# Mutations in a nanobody directed at a YafQ family toxin

The surface considered here lies toward the N-terminus of a bacterial YafQ family toxin from a type II toxin-antitoxin system. It is mostly helical, with a short piece of strand and loop residues at its margins. The binder is a 124-residue nanobody. All structures and binding effects described here are computed, not measured.

Target sequence: MLKPEFTGQFKKDYKRAVKRGCKPEKLEEVITLLCEEKPLPEKFRDHQLQNSRNYKGMRECHIEPDWLLIYRIEAERLVLELIRTGTHSDLF

Starting nanobody: QVKLEESGGGSVQTGGSLRLTCAASGRTSSLKEMGWFRQAPGKEREFVSGIDLKDGTTGYADSVKGRFTISRDNAKNTVDLQMNSLKPEDTAIYYCAAGAIPGTDFGEEYFSYWGQGTQVTVSS

Predicted starting complex, target first:
Amino acid sequence: MLKPEFTGQFKKDYKRAVKRGCKPEKLEEVITLLCEEKPLPEKFRDHQLQNSRNYKGMRECHIEPDWLLIYRIEAERLVLELIRTGTHSDLF
Amino acid sequence: QVKLEESGGGSVQTGGSLRLTCAASGRTSSLKEMGWFRQAPGKEREFVSGIDLKDGTTGYADSVKGRFTISRDNAKNTVDLQMNSLKPEDTAIYYCAAGAIPGTDFGEEYFSYWGQGTQVTVSS
């Protein structure tokens, strides 16, 4: 089971998302599945960000169509690192 | 997917003590914060105490500081609230709450899981 780690920027992103009316339980469902190393359902459109200057080697999924989660798995440390969350315009 | 069960509520006289326990079950591995809220008749639910499950940082409402102590047992997925020097104004339904995001300053809106509540009654 992976251990989640939260960056300072992710915490700011999360607070902003909640203030905008995003439901925390939807993000928490995805984090739980990732920590358990279970496949994400296809609706979350999980994929690697290979061409991103700022997110190279990281993964992205969609909590909602315009609510993104950017994360990285550090397999040697058994860590799920939570990098950013928000709309596409917030993060790119 | 996470269930919270409170226990330890009851009736005591002013100056008495009670210890509440909240047990978390289900998919608890992502939980980062747990805490206690309370709601007295005719009032809004208010924060009582919270604890960060990783580093043990605690928070308390001003009205309970020095009288209540929150503690955790990560192996059992429990948190306890030791309530000393109880007053009639502590009478309320006490709710356990949990969330998966740390560093929220224990804001009620960041807690996604809630227990059913346990009654605490403090008589004169």

Residues are numbered sequentially along each chain, without an antibody numbering scheme. On the target, one helical stretch presents F10, K11, Y14, K15, V18 and K19. A second presents P24, E25, L27, E28, I31, T32, C35 and E36. P4 and F6 lie in a strand, and M1 and K38 in loops. Every mutation is in the nanobody, and each design is made from and compared with the incumbent, the best design up to that point.

## Design 1: E109→R

E109 lies in CDR3. Its contacts are unknown, because the starting nanobody cannot be placed reliably on the target. With arginine here, predicted binding is improved.

R109 rests against target V18 and K19. The neighboring lysine makes charge attraction an unlikely explanation. More plausibly, the long aliphatic stem of arginine covers the valine and the lysine's hydrocarbon portion while its charged tip stays in solvent. This design becomes the incumbent.

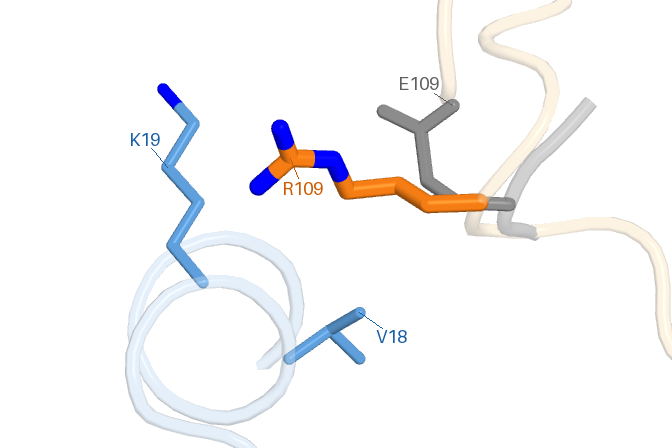
E109→R near target V18 and K19, with the old side chain in gray, the new one in orange and target residues in blue. In every panel, a dashed line is a polar contact in that particular model; some don't hold up in repeat predictions, and the text doesn't count them.

## Design 2: Y110→K

Y110, also in CDR3, lies against target Y14, K15 and V18. Replacing it with lysine produces a large predicted loss.

The complex no longer has a well-defined arrangement. The mutation removes a broad aromatic surface and probably brings a positive charge close to target K15 and K19, and both changes could contribute. Y110 stays.

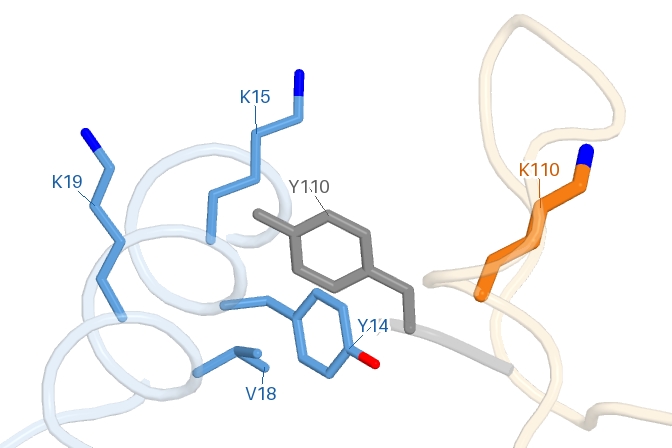
Y110→K shown with target Y14, K15, V18 and K19.

## Design 3: T104→S

T104 in CDR3 only grazes target Y14 and K15. With serine in its place, predicted binding is essentially unchanged.

S104 makes no consistent contact, while nanobody I101 picks up one with target I31. The threonine methyl group appears to contribute little in this background. The incumbent keeps T104.

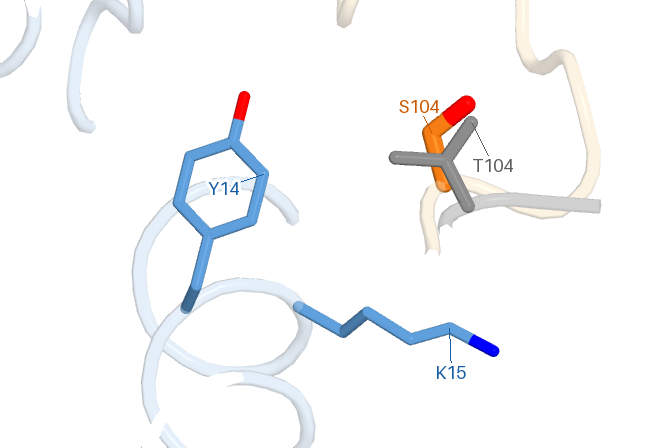
T104→S shown with target Y14 and K15.

## Design 4: R27→T + R109→G

R27 in CDR1 lies against target T32 and forms a salt bridge with E36, although it is also near the like charge of K38. R109 covers V18 and K19. When both are replaced, predicted affinity falls sharply.

No dependable binding geometry remains. The design gives up contacts on both helical stretches at once, so the loss cannot be assigned to either mutation. Both arginines are retained.

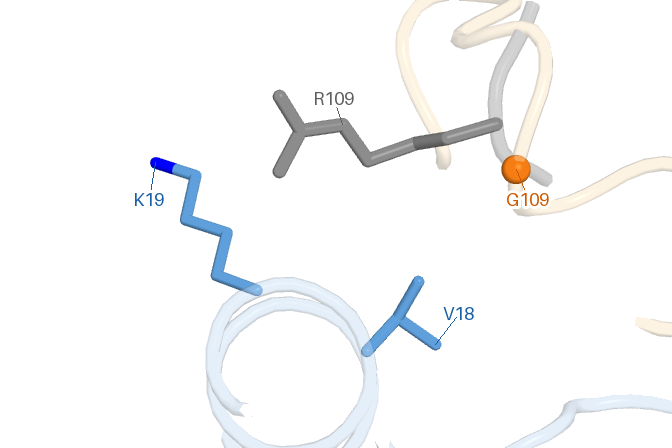
R109→G, one of the two mutations, shown with target V18 and K19.

## Design 5: S112→A + Y113→R

In CDR3, S112 hydrogen-bonds to target E28, and Y113 brushes the same glutamate. The double mutant comes out far ahead in the prediction.

A112 nestles against target P24 and E25, while R113 has no persistent partner. Elsewhere, nanobody T104 settles against target Y14, and the backbone of Y110 gains a hydrogen bond to that tyrosine. A small nonpolar residue may let the loop seat more closely, and R113 may complement the acidic E25 and E28 from a distance. Their contributions are not separated, and both pass into the new incumbent.

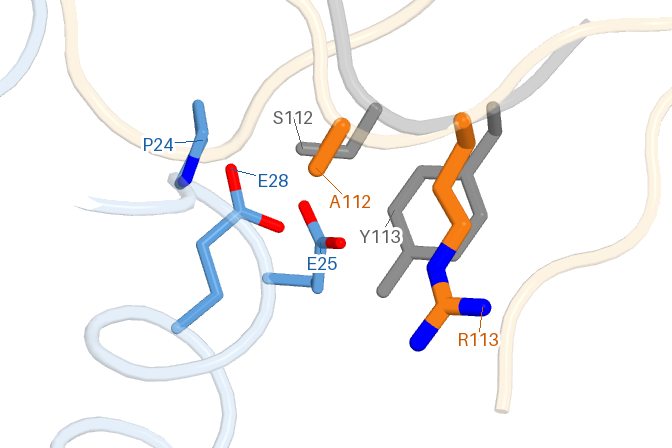
S112→A + Y113→R shown with target P24, E25 and E28.

## Design 6: R27→D + Y110→T

R27 contacts target T32 and pairs with E36. Y110 covers Y14, K15 and V18, with its backbone hydrogen-bonded to Y14. After the two replacements, the modelled interaction gets much weaker.

D27 does not engage the target. T110 keeps the hydrogen bond and still reaches Y14 and V18, but not K15. Nanobody R109 loses its contact with K19, and I101 gains one with L27. Trading a salt bridge for possible repulsion from E36 is a plausible cost, as is the smaller side chain at 110, but their shares are unknown. Neither mutation is kept.

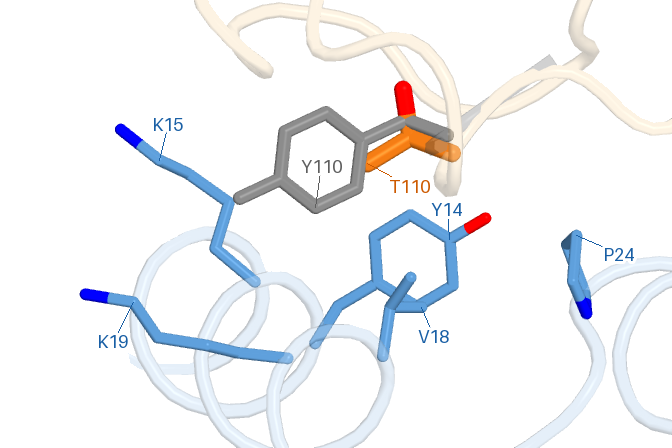
Y110→T, one of the two mutations, shown with target Y14, K15, V18, K19 and P24.

## Design 7: G99→Y

G99, near the start of CDR3, makes only glancing contact with target E28. Tyrosine at this position leaves the design far behind in the prediction.

The nanobody can no longer be positioned with confidence. There may be too little room for a ring beside E28, or the loop may need a backbone shape that glycine adopts easily. G99 remains.

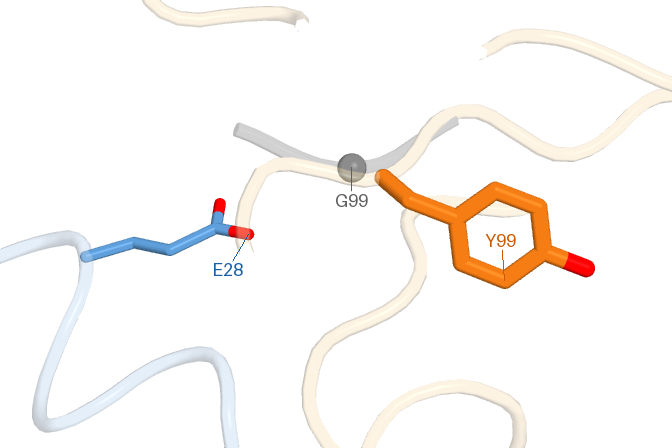
G99→Y near target E28, with the variant overlaid on the incumbent's pose.

## Design 8: Y110→G

This mutation removes the side chain that spans target Y14, K15 and V18, at a position whose backbone also bonds to Y14. Predicted binding is reduced.

G110 preserves the hydrogen bond but none of the packing. Nanobody R109 exchanges its packing against K19 for a hydrogen bond to that residue's backbone, and I101 reaches L27. The ring therefore seems to add useful contact without being essential to the pose. The larger loss with lysine, although in an earlier background, suggests that a positive charge here is worse than a gap. The incumbent stands.

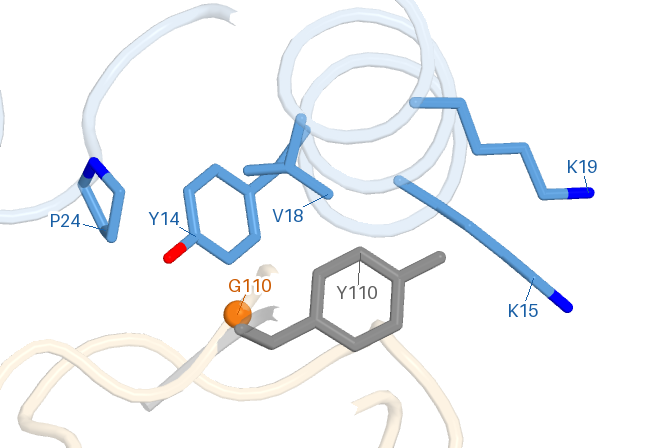
Y110→G shown with target Y14, K15, V18, K19 and P24.

## Design 9: G103→L

G103 in CDR3 lightly touches target K11 and K15. With leucine here, predicted affinity falls steeply.

The model yields no trustworthy pose, so contacts cannot explain the result. One possibility is that losing glycine's flexibility makes it harder for CDR3 to fit against the helix. The mutation is dropped.

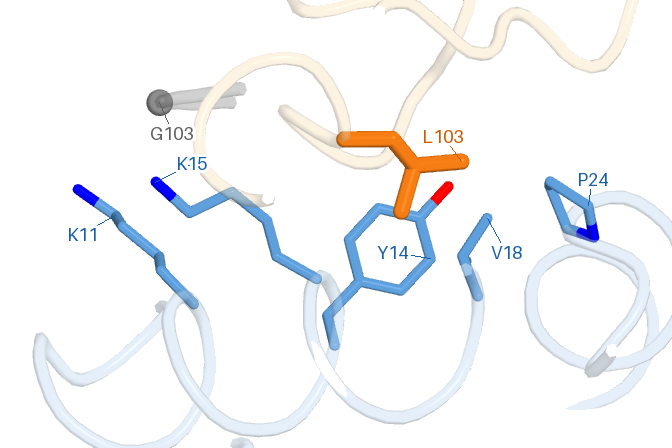
G103→L, overlaid on the incumbent's pose, with target K11, Y14, K15, V18 and P24.

## Design 10: S30→L

S30 in CDR1 has no regular contact with the target. When it becomes leucine, the modelled interaction gets stronger.

L30 reaches target M1, P4, T32 and C35, a largely nonpolar patch where the N-terminus meets the second helical stretch. Leucine probably buries surface that the short, polar serine leaves uncovered. The design becomes the incumbent.

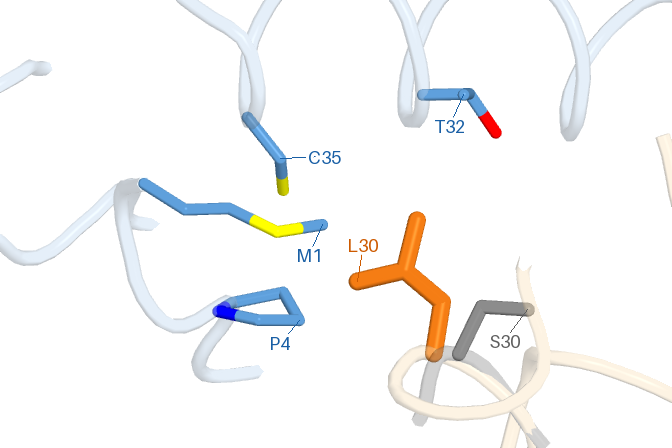
S30→L shown with target M1, P4, T32 and C35.

## Design 11: R109→Y

R109 lies along target V18 and K19. The tyrosine variant comes out behind in the prediction.

Y109 merely skims V18 and P24 and does not contact K19. A new salt bridge between nanobody D105 and target K15 does not make up the difference. A rigid ring seems less able than a flexible arginine to follow this part of the helix. R109 is kept.

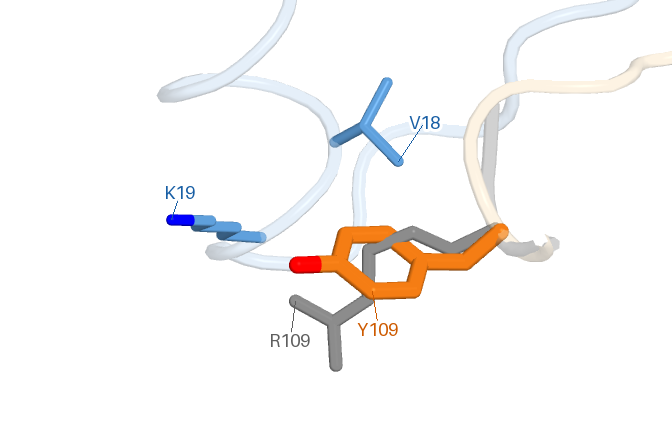
R109→Y shown with target V18 and K19.

## Design 12: R27→I + L30→W

Both positions are in CDR1. R27 rests against target E36 and forms a salt bridge with it, close to K38, while L30 covers M1, P4, T32 and C35. Together the mutations give a large predicted loss.

I27 contacts M1 instead, and the salt bridge is gone. W30 touches the same residues as leucine, so its bulk reaches no new partners. The missing charge pair is a likely cause, but a poorer fit of tryptophan cannot be excluded. The incumbent is unchanged.

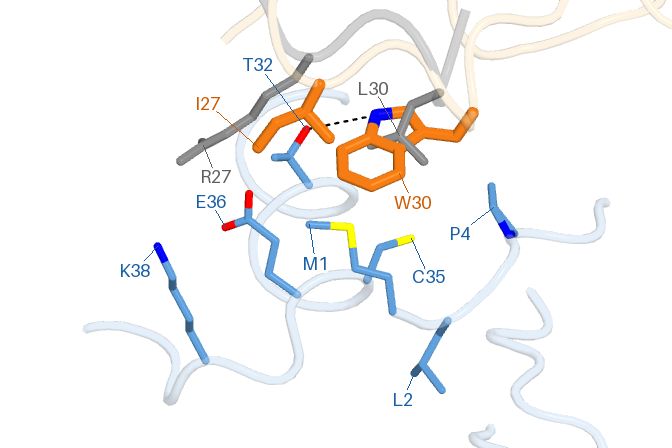
R27→I + L30→W shown with target M1, L2, P4, T32, C35, E36 and K38.

## Design 13: G103→L

This mutation now enters a background containing L30, where G103 just brushes target K15. Predicted affinity falls, though by less than in design 9.

This time the pose is defined, with L103 against target K11, Y14 and K15. The nanobody's P102 backbone gains a hydrogen bond to K11, and D105 forms a salt bridge with K15. These added contacts do not explain a loss. Leucine evidently can be accommodated, but perhaps at a cost in loop strain. G103 stays.

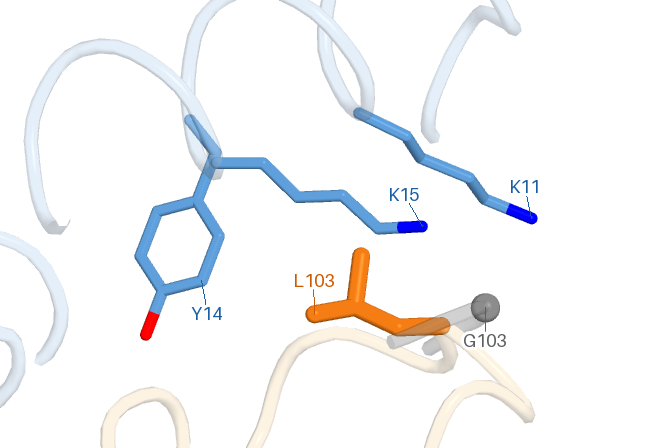
G103→L shown with target K11, Y14 and K15.

## Design 14: I101→Y

I101 in CDR3 sits against an aromatic cluster formed by target F6, F10 and Y14. With tyrosine here, predicted binding is greatly reduced.

Y101 contacts P4 and F6, leaving F10 and Y14 to nanobody P102, while T104 gains contact with K15. The hydrogen bond from the Y110 backbone to Y14 is lost, as is the contact between A112 and target E28. The larger, more polar side chain probably fails to fit the isoleucine's site and shifts the rest of the loop. I101 is retained.

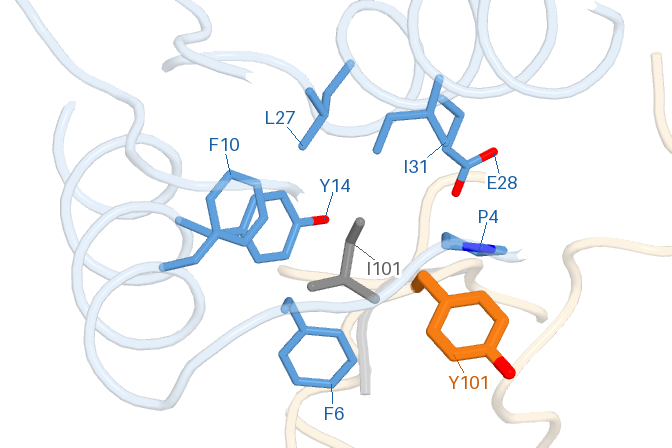
I101→Y shown with target P4, F6, F10, Y14, L27, E28 and I31.

## Design 15: P102→A

P102 in CDR3 lies against target F6. The alanine variant finishes far behind in the prediction.

A102 leaves F6 and only grazes K11. Proline likely serves both as a nonpolar partner for the aromatic ring and as a backbone constraint that positions neighboring I101. The incumbent keeps P102.

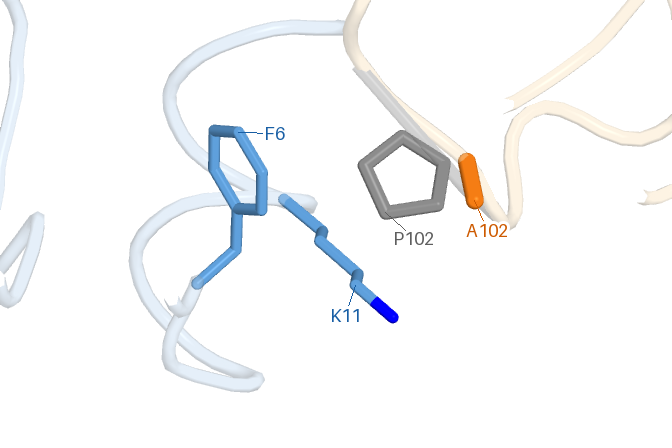
P102→A shown with target F6 and K11.

## Design 16: G99→L

G99 still makes only slight contact with target E28. Substituting leucine makes the modelled interaction much weaker.

As with tyrosine, no reliable pose emerges. The shared result for an aromatic and an aliphatic side chain suggests a limit on space or backbone geometry, although smaller replacements are untested. G99 is kept.

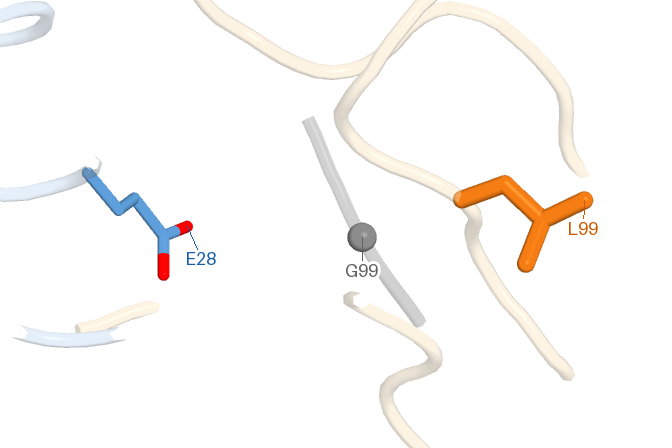
G99→L shown with target E28.

## The resulting nanobody

The best design overall is design 10, which carries S30→L + E109→R + S112→A + Y113→R. It comes out far ahead of the starting nanobody in the prediction, and its interface is modelled with confidence.

Final sequence: QVKLEESGGGSVQTGGSLRLTCAASGRTSLLKEMGWFRQAPGKEREFVSGIDLKDGTTGYADSVKGRFTISRDNAKNTVDLQMNSLKPEDTAIYYCAAGAIPGTDFGERYFARWGQGTQVTVSS

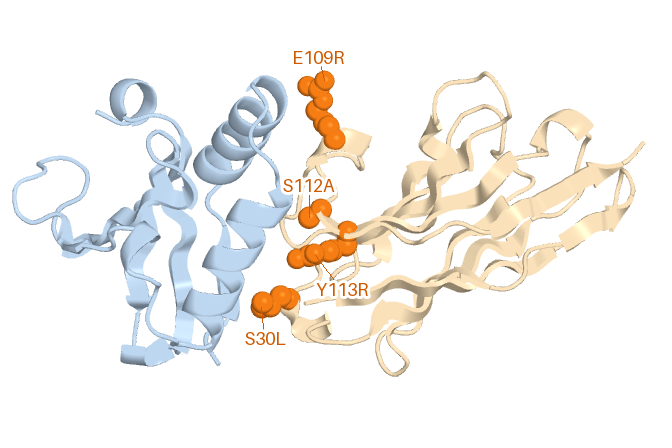
The final complex, with the target in pale blue, the nanobody in pale orange and side chains that differ from the start as orange spheres.

## What the predictions favor on this target

The predictions favor a CDR3 that meets the target's aromatic residues with compact nonpolar side chains: isoleucine at 101 against F6, F10 and Y14, and proline at 102 against F6. Along the same helix as Y14, they favor tyrosine at 110 over Y14, K15 and V18, and a long, flexible arginine at 109 over V18 and K19. T104 also touches Y14, though serine is tolerated in the one background tested.

On the second helical stretch, the nanobody's A100 contacts E28 and hydrogen-bonds to it through its backbone, while the small A112 fits against P24, E25 and E28. The evidence supports A112 and R113 only as a pair. In CDR1, leucine at 30 suits the patch of M1, P4, T32 and C35. Arginine at 27 pairs with E36, and every design replacing it shows a large predicted loss, although each also carries a second mutation.

The predictions disfavor bulky replacements for the glycines at 99 and 103, tyrosine at 101 or 109, alanine at 102, and lysine or glycine at 110. Added contacts alone are a poor guide here: the modelled interface appears to depend as much on preserving the shape of CDR3 as on covering more of the target.